Student: What surface does this minibinder cover on its target, an RNA polymerase sigma factor 70 region 4 type 2 domain-containing protein from Actinomycetes?

The target sequence is MLESMTPAERVAFILHDVFCHPFAEVAEIVGRTPAACRQLASSARRRVRAAQPSATPAAQPARVVRDFKRAWEAKDIAALIRLLDPDATATGDGGGLAVTFSRPIEGGEQIAHAWAELAHRRTDDMALLERTVNGQPGLVAEQDGAVVTVFAFQVTGDRIKHIWVIRNPEKLRTWTTGAGAP

The starting binder is SRLRELADELARLIEELREKFGEEYGDLFQKFVDSAKGKAPHLSPEEKLKLMIEAARSYIDILAERANQ

Predicted complex (target, then binder):
């Protein structure tokens, strides 16, 4: 992560973004103006966001989704919280016909508690299955052999940033009629 | 121990700054190290030391490049 930065970018990022030194003090070390150090830190932040684990890209997201499924089935709130970004969000799409939450759930802890509550109310005949959703690892809930919910995930690094909960009958139709949904 | 090894390496890098470039560079970096002790509480002591070591090495690189110009 830090290896992709110039030495000046590394110093600016570490001293300012990590250890909270003002840019005026960072400038003294870097030998540049405070404005230039601000630009260096901005460039460093962009490199940090662009840097990703170099293993197979699909393998890490698939593992995160699998671990989320296991934690959810176990009603393990602590494990769910660890898999979710603190600022994670979840949105539902019922298409006006199916029951789902009407407002986004904001916060990893809030999502973990909501999913644990859903697991307490879940019937024994509902199965969670790992499936490809929109070209990415996702989950499908089946009840009585029919897909009732599709879960899409945005995974960044080793954490979930967003969950889309799809219960919209129009969108679910493609999952019940095709071998693979889009 | 791992923490002692990291602390020793940071001290060595600060001394390298003093020896190669002047006492003021090591003293300046030491002040940043001292001020960081109460900051970034979400990081472990090991993580803090590793980041400070990386910053010290980068500062040496900056100063070495300046000397070659």

Tutor: It covers a largely helical, hydrophobic patch including target Pro7, Val11, Ile14, Leu15, Phe19 and Ile29, with polar Arg10, His21, Glu25 and Glu28 nearby. Every structure and binding effect here is computed, not measured.

Student: What does Tyr59Lys do, in the binder's third helix?

Tutor: It is predicted to diminish binding. Tyr59 rests against target Ile29, and with lysine no reliable pose emerges. A charged chain is probably a poor substitute for a ring beside that hydrocarbon.

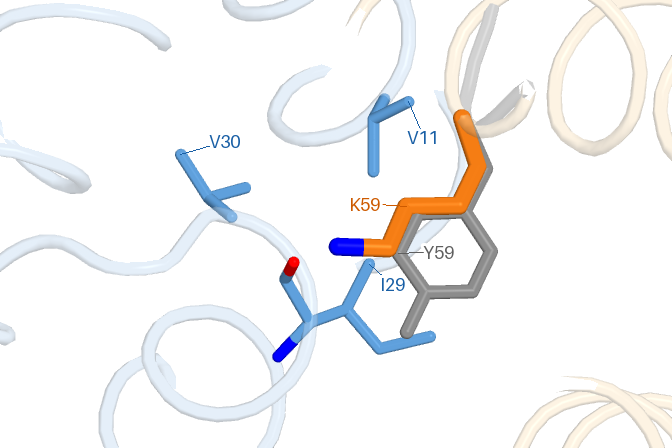
Tyr59Lys near target Val11, Ile29 and Val30, with the old side chain gray, the new one orange and target residues blue. The close-ups each come from a single predicted structure, whose polar contacts are dashed; the description keeps to bonds found in a majority of the models.

Student: What about Phe29Leu, Lys48Tyr, Glu54Gly and Arg66Leu together?

Tutor: This candidate is expected to reduce affinity, and its placement is uncertain. Glycine removes Glu54's salt bridge to target Arg10 and may loosen the helix, but no mutation can be blamed individually.

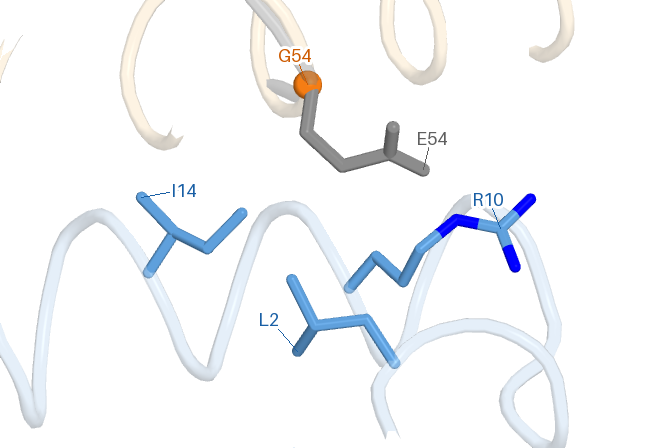
Glu54Gly beside target Leu2, Arg10 and Ile14.

Student: And Leu28Ser with Ser35Glu, in the second helix?

Tutor: Predicted binding is essentially unchanged, so the starting design stays. Position 28 lets go of target Glu28 and Ile29, while position 35 trades a hydrogen bond to target His21 for a like charge near target Glu25. Both look unfavorable, so the contacts don't explain the result.

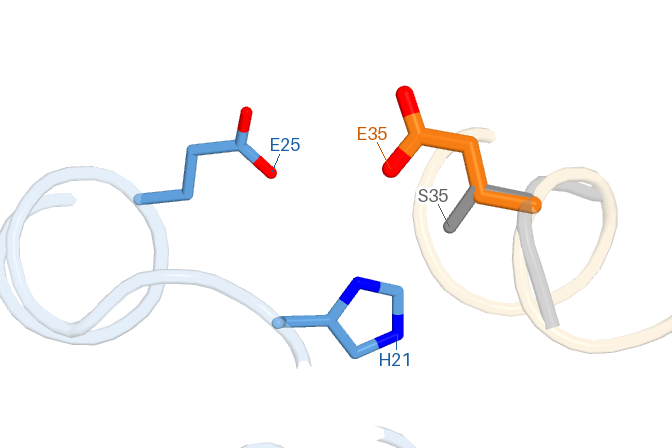
Ser35Glu beside target His21 and Glu25.

Student: How does Pro41Asp with Leu51Tyr fare?

Tutor: The pair is predicted to boost binding and becomes the current lead. In the third helix, Tyr51 keeps leucine's contacts with target Ile14 and Phe19 and reaches target Leu2 and Val18. Loop residue Asp41 only grazes target His120, while binder Lys39 gains a hydrogen bond to target His21. The ring's wider coverage plausibly helps, though neither mutation is tested alone.

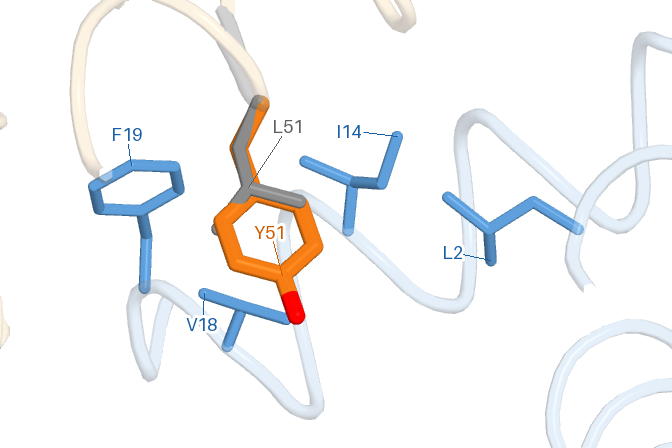
Leu51Tyr among target Leu2, Ile14, Val18 and Phe19.

Student: What happens with Tyr59Trp?

Tutor: It is expected to reduce affinity sharply. Tryptophan still meets target Ile29, but binder Phe32 leaves target Glu25 and Ile29 for Phe19. The larger ring may disturb its neighbors.

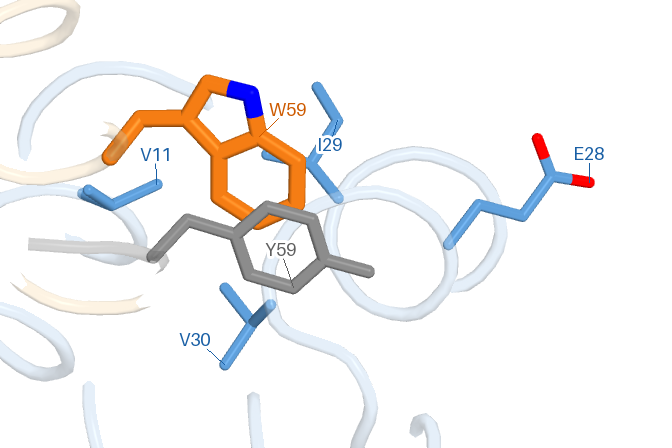
Tyr59Trp near target Val11, Glu28, Ile29 and Val30.

Student: And Ser58Gln, next door?

Tutor: This is predicted to diminish binding greatly. Ser58 sits against target Pro7 and hydrogen-bonds to target Arg10. Glutamine extends to target Val11 but loses that bond, and binder Tyr51 parts from target Leu2. Space here seems tight.

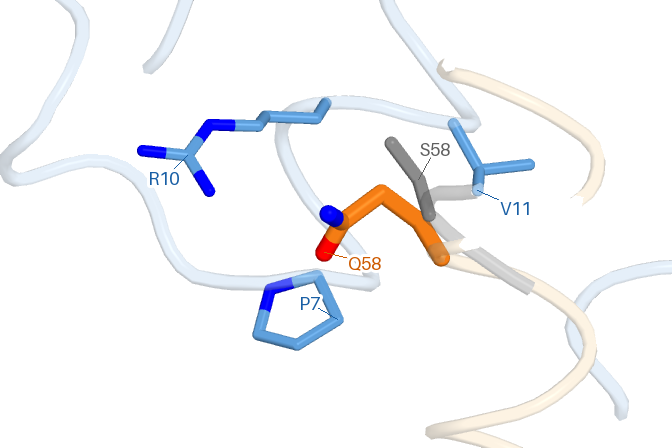
Ser58Gln beside target Pro7, Arg10 and Val11.

Student: What does Ser58Asp do there?

Tutor: It is expected to reduce affinity, despite forming a salt bridge with target Arg10. Aspartate also presses against target Pro7 and Val11, where crowding and burying a charge may cost more than the bridge returns.

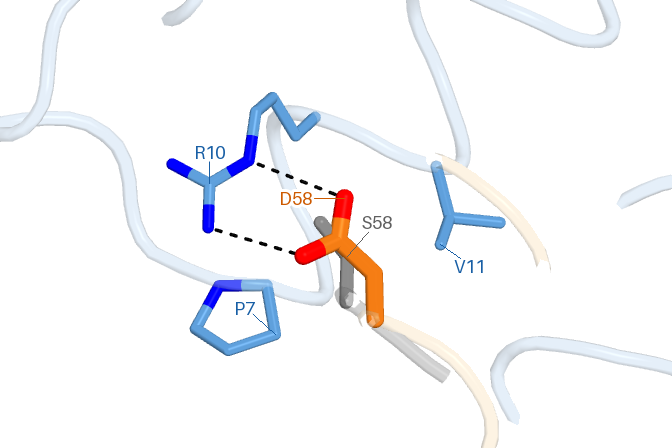
Ser58Asp beside target Pro7, Arg10 and Val11.

Student: How about Lys39Ser, Asp41Lys, Met52Val and Ser58Leu?

Tutor: Together they are predicted to diminish binding severely, leaving no dependable pose. In the current lead, Lys39 bonds to target His21, Met52 touches target Phe19, and Ser58 bonds to target Arg10. Disturbing any of these could contribute.

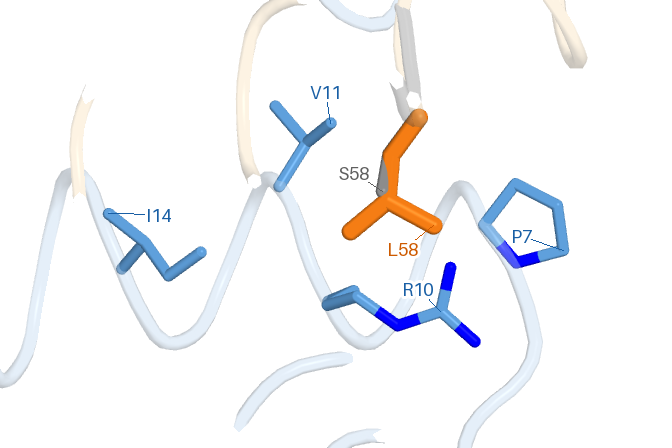
Ser58Leu near target Pro7, Arg10, Val11 and Ile14.

Student: And Phe32Ile, Lys39Arg, Ala40Ile and Leu43Arg?

Tutor: These are expected to reduce affinity steeply, with the binder's position unresolved. Phe32 spans target Leu15, His21, Glu25 and Ile29, while Ala40 nestles against target Phe19. Isoleucine may be too short for one site and too bulky for the other, but the effects are entangled.

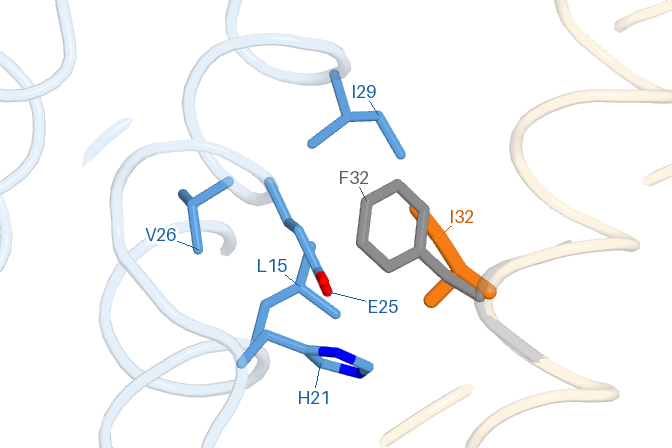
Phe32Ile near target Leu15, His21, Glu25, Val26 and Ile29.

Student: What does Lys39Arg do alone?

Tutor: It is predicted to boost binding, giving a new current lead. Lysine hydrogen-bonds to target His21, whereas arginine bonds to the backbone of target Phe19 and Cys20 and lies against Phe19 and His21. Its flat tip, rich in hydrogen-bond donors, seems suited to this target loop. It is therefore an unlikely sole culprit in the previous candidate.

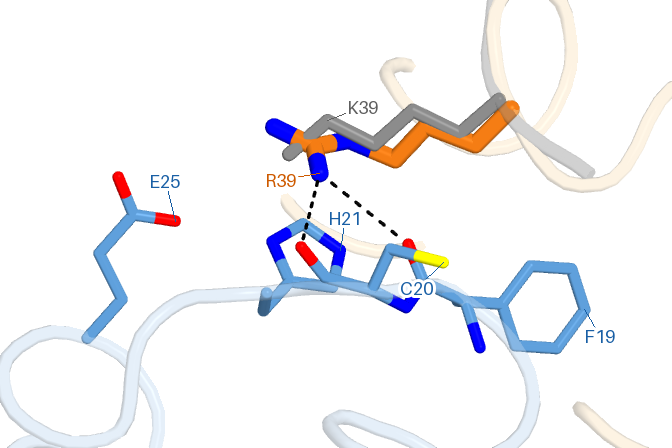
Lys39Arg beside target Phe19, Cys20, His21 and Glu25.

Student: What comes of Arg39Pro, Tyr51Phe, Ser58Arg and Asp61Gly?

Tutor: The combination is expected to reduce affinity greatly, and no trustworthy pose results. Proline cannot supply arginine's hydrogen bonds, and Arg58 would put bulk and positive charge beside target Arg10. Both are plausible causes, neither isolated.

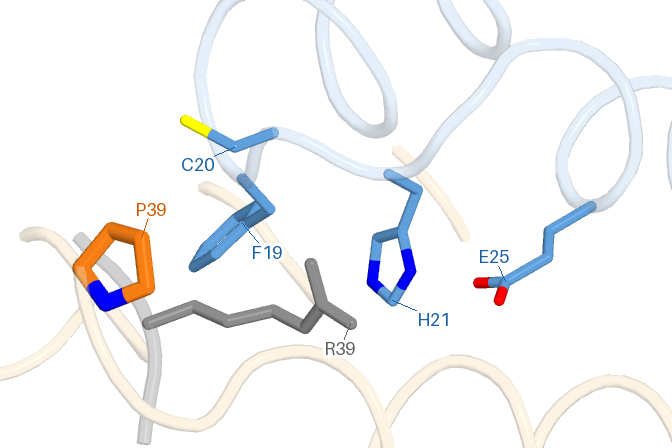
Arg39Pro near target Phe19, Cys20, His21 and Glu25.

Student: And Phe29Thr, Arg39Leu, Leu43Val and Ser58Leu?

Tutor: They are predicted to diminish binding sharply, again without a settled pose. The leucines cannot make the side-chain hydrogen bonds of Arg39 and Ser58, and threonine removes a ring touching target Ile29. Their separate shares are unknown.

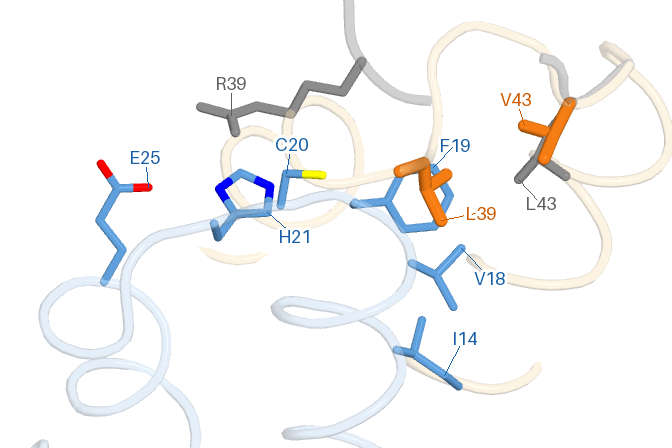
Arg39Leu and Leu43Val near target Ile14, Val18, Phe19, Cys20, His21 and Glu25.

Student: How does Tyr59Trp behave with Arg39 present?

Tutor: It is expected to reduce affinity substantially. Tryptophan adds a hydrogen bond to the backbone of target Ile29, but binder Phe29 loses that residue and binder Ile62 loses target Val11. The extra bond apparently cannot offset the disturbed packing.

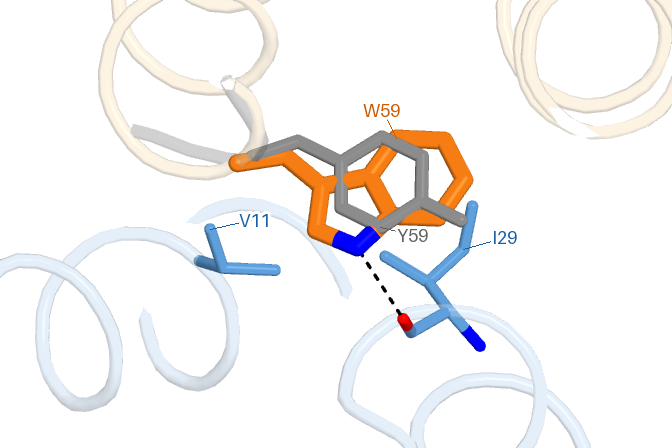
Tyr59Trp beside target Val11 and Ile29.

Student: What about Leu17Ile, Tyr25Asn, Glu47Val and Ala55Phe?

Tutor: This candidate is expected to enhance affinity, and all its mutations carry forward in the current lead. Ala55, in the third helix, touches only target Ile14; phenylalanine also reaches target Val11, Leu15 and Ile29. Binder Arg39 gains a salt bridge to target Glu25, and binder Arg66 bonds to target Ile29's backbone. The other mutated positions make no lasting target contact, so filling this hydrophobic hollow is the likeliest explanation, though it isn't tested separately.

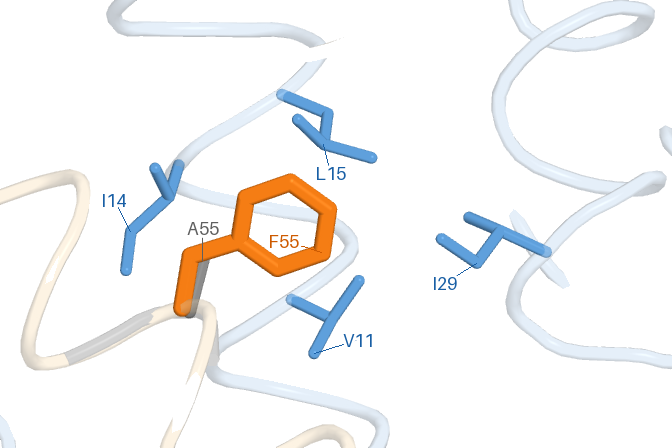
Ala55Phe among target Val11, Ile14, Leu15 and Ile29.

Student: And Phe29Arg, Arg39Ile, Glu54Lys and Phe55His?

Tutor: That set is predicted to diminish binding heavily, with no clear docking arrangement. Isoleucine gives up Arg39's polar bonds, histidine brings polarity into the hydrophobic hollow, and Lys54 may repel target Arg10. Any of these might matter.

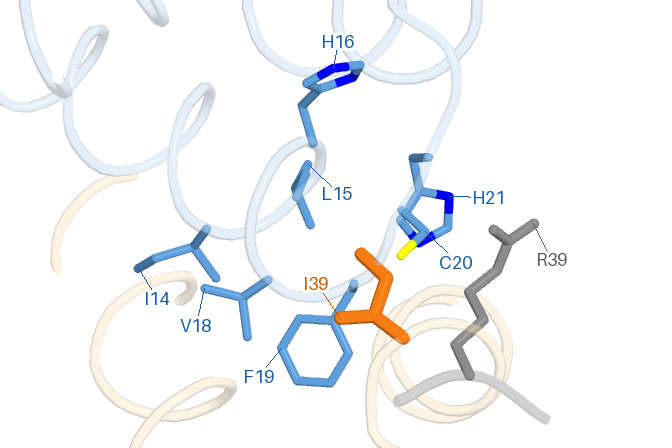
Arg39Ile near target Ile14, Leu15, His16, Val18, Phe19, Cys20 and His21.

Student: What does Tyr59Trp do alongside Phe55?

Tutor: It is expected to reduce affinity. Contact with target Ile29 persists, but salt bridges from binder Lys31 to target Glu28 and binder Arg39 to target Glu25 disappear. In each setting, tryptophan seems to unsettle contacts elsewhere.

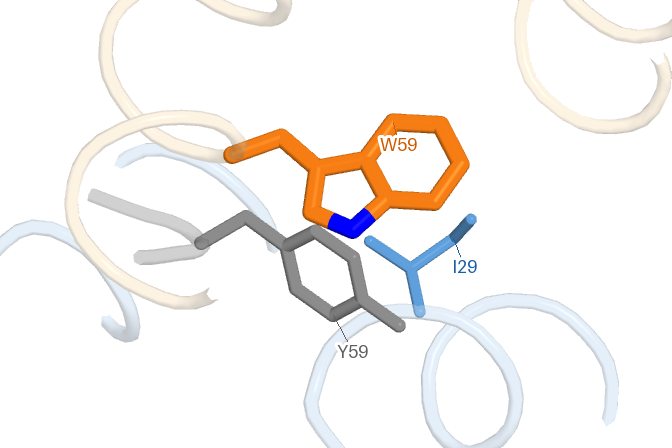
Tyr59Trp beside target Ile29.

Student: How do Arg39Leu and Glu54Ala fare?

Tutor: The pair is predicted to diminish binding. Leu39 still touches target His21 but loses the backbone bonds and the bridge to target Glu25. Position 54 only brushes the target either way, which points toward the lost arginine without proving it.

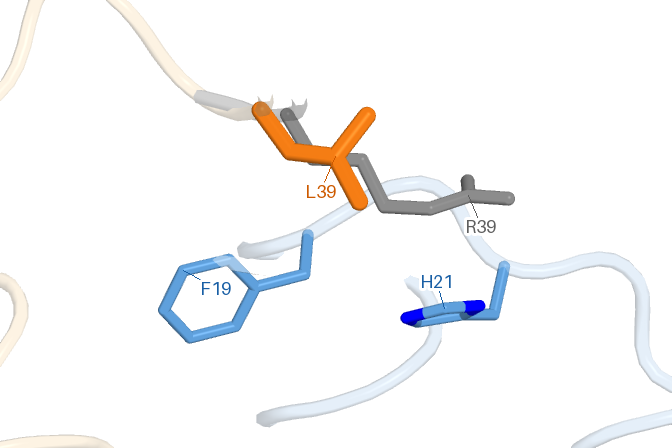
Arg39Leu beside target Phe19 and His21.

Student: And Leu28Phe?

Tutor: It is expected to reduce affinity greatly. The ring keeps leucine's contact with target Ile29 and adds target Glu28, but binder Lys31 loses its salt bridge and binder Ser35 its hydrogen bond to target His21. Since the earlier candidate with serine here is tolerated, excess bulk is the likely problem.

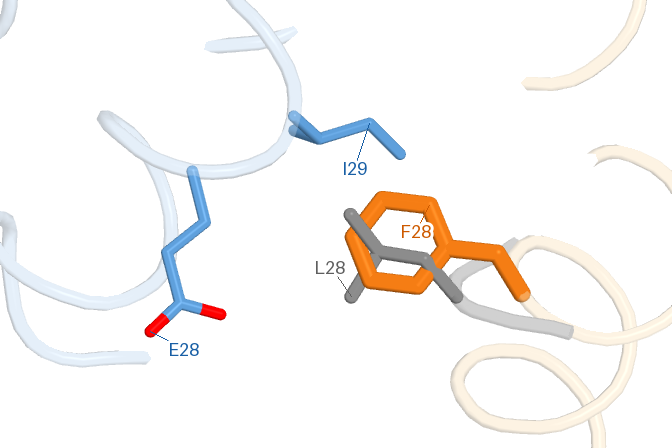
Leu28Phe beside target Glu28 and Ile29.

Student: Which design comes out best overall?

Tutor: The one carrying Leu17Ile, Tyr25Asn, Lys39Arg, Pro41Asp, Glu47Val, Leu51Tyr and Ala55Phe. It is predicted to bind far better than the start, with a confidently modelled interface.

Its sequence is SRLRELADELARLIEEIREKFGEENGDLFQKFVDSAKGRADHLSPEVKLKYMIEFARSYIDILAERANQ

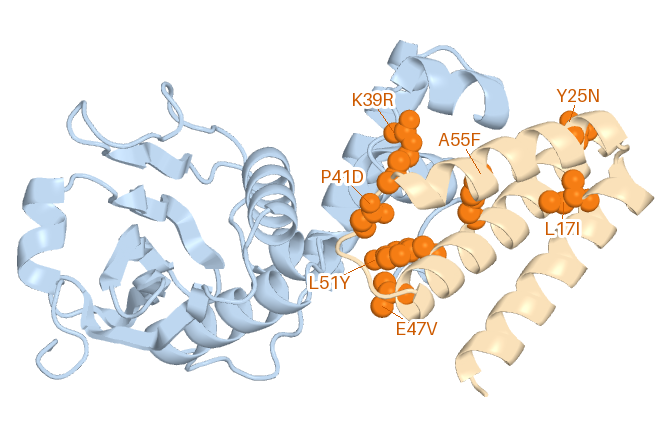
The final complex, with the target pale blue, the binder pale orange and side chains differing from the start as orange spheres.

Student: So what does this target want from a binder?

Tutor: The predictions favor aromatic coverage of its hydrophobic patch: binder Phe32 over target Leu15 and Ile29, Tyr51 over target Ile14, Val18 and Phe19, Phe55 in the hollow by target Val11, and Tyr59 against target Ile29. The first three are supported only by contacts and combined mutations. At the edges, the predictions favor arginine at binder position 39, bonding to the target's backbone and Glu25, and a small serine at 58, bonding to target Arg10. They argue against lysine or tryptophan at 59, glutamine or aspartate at 58, and phenylalanine at 28. Extra bulk appears useful where there is room for it, and costly where it displaces existing contacts.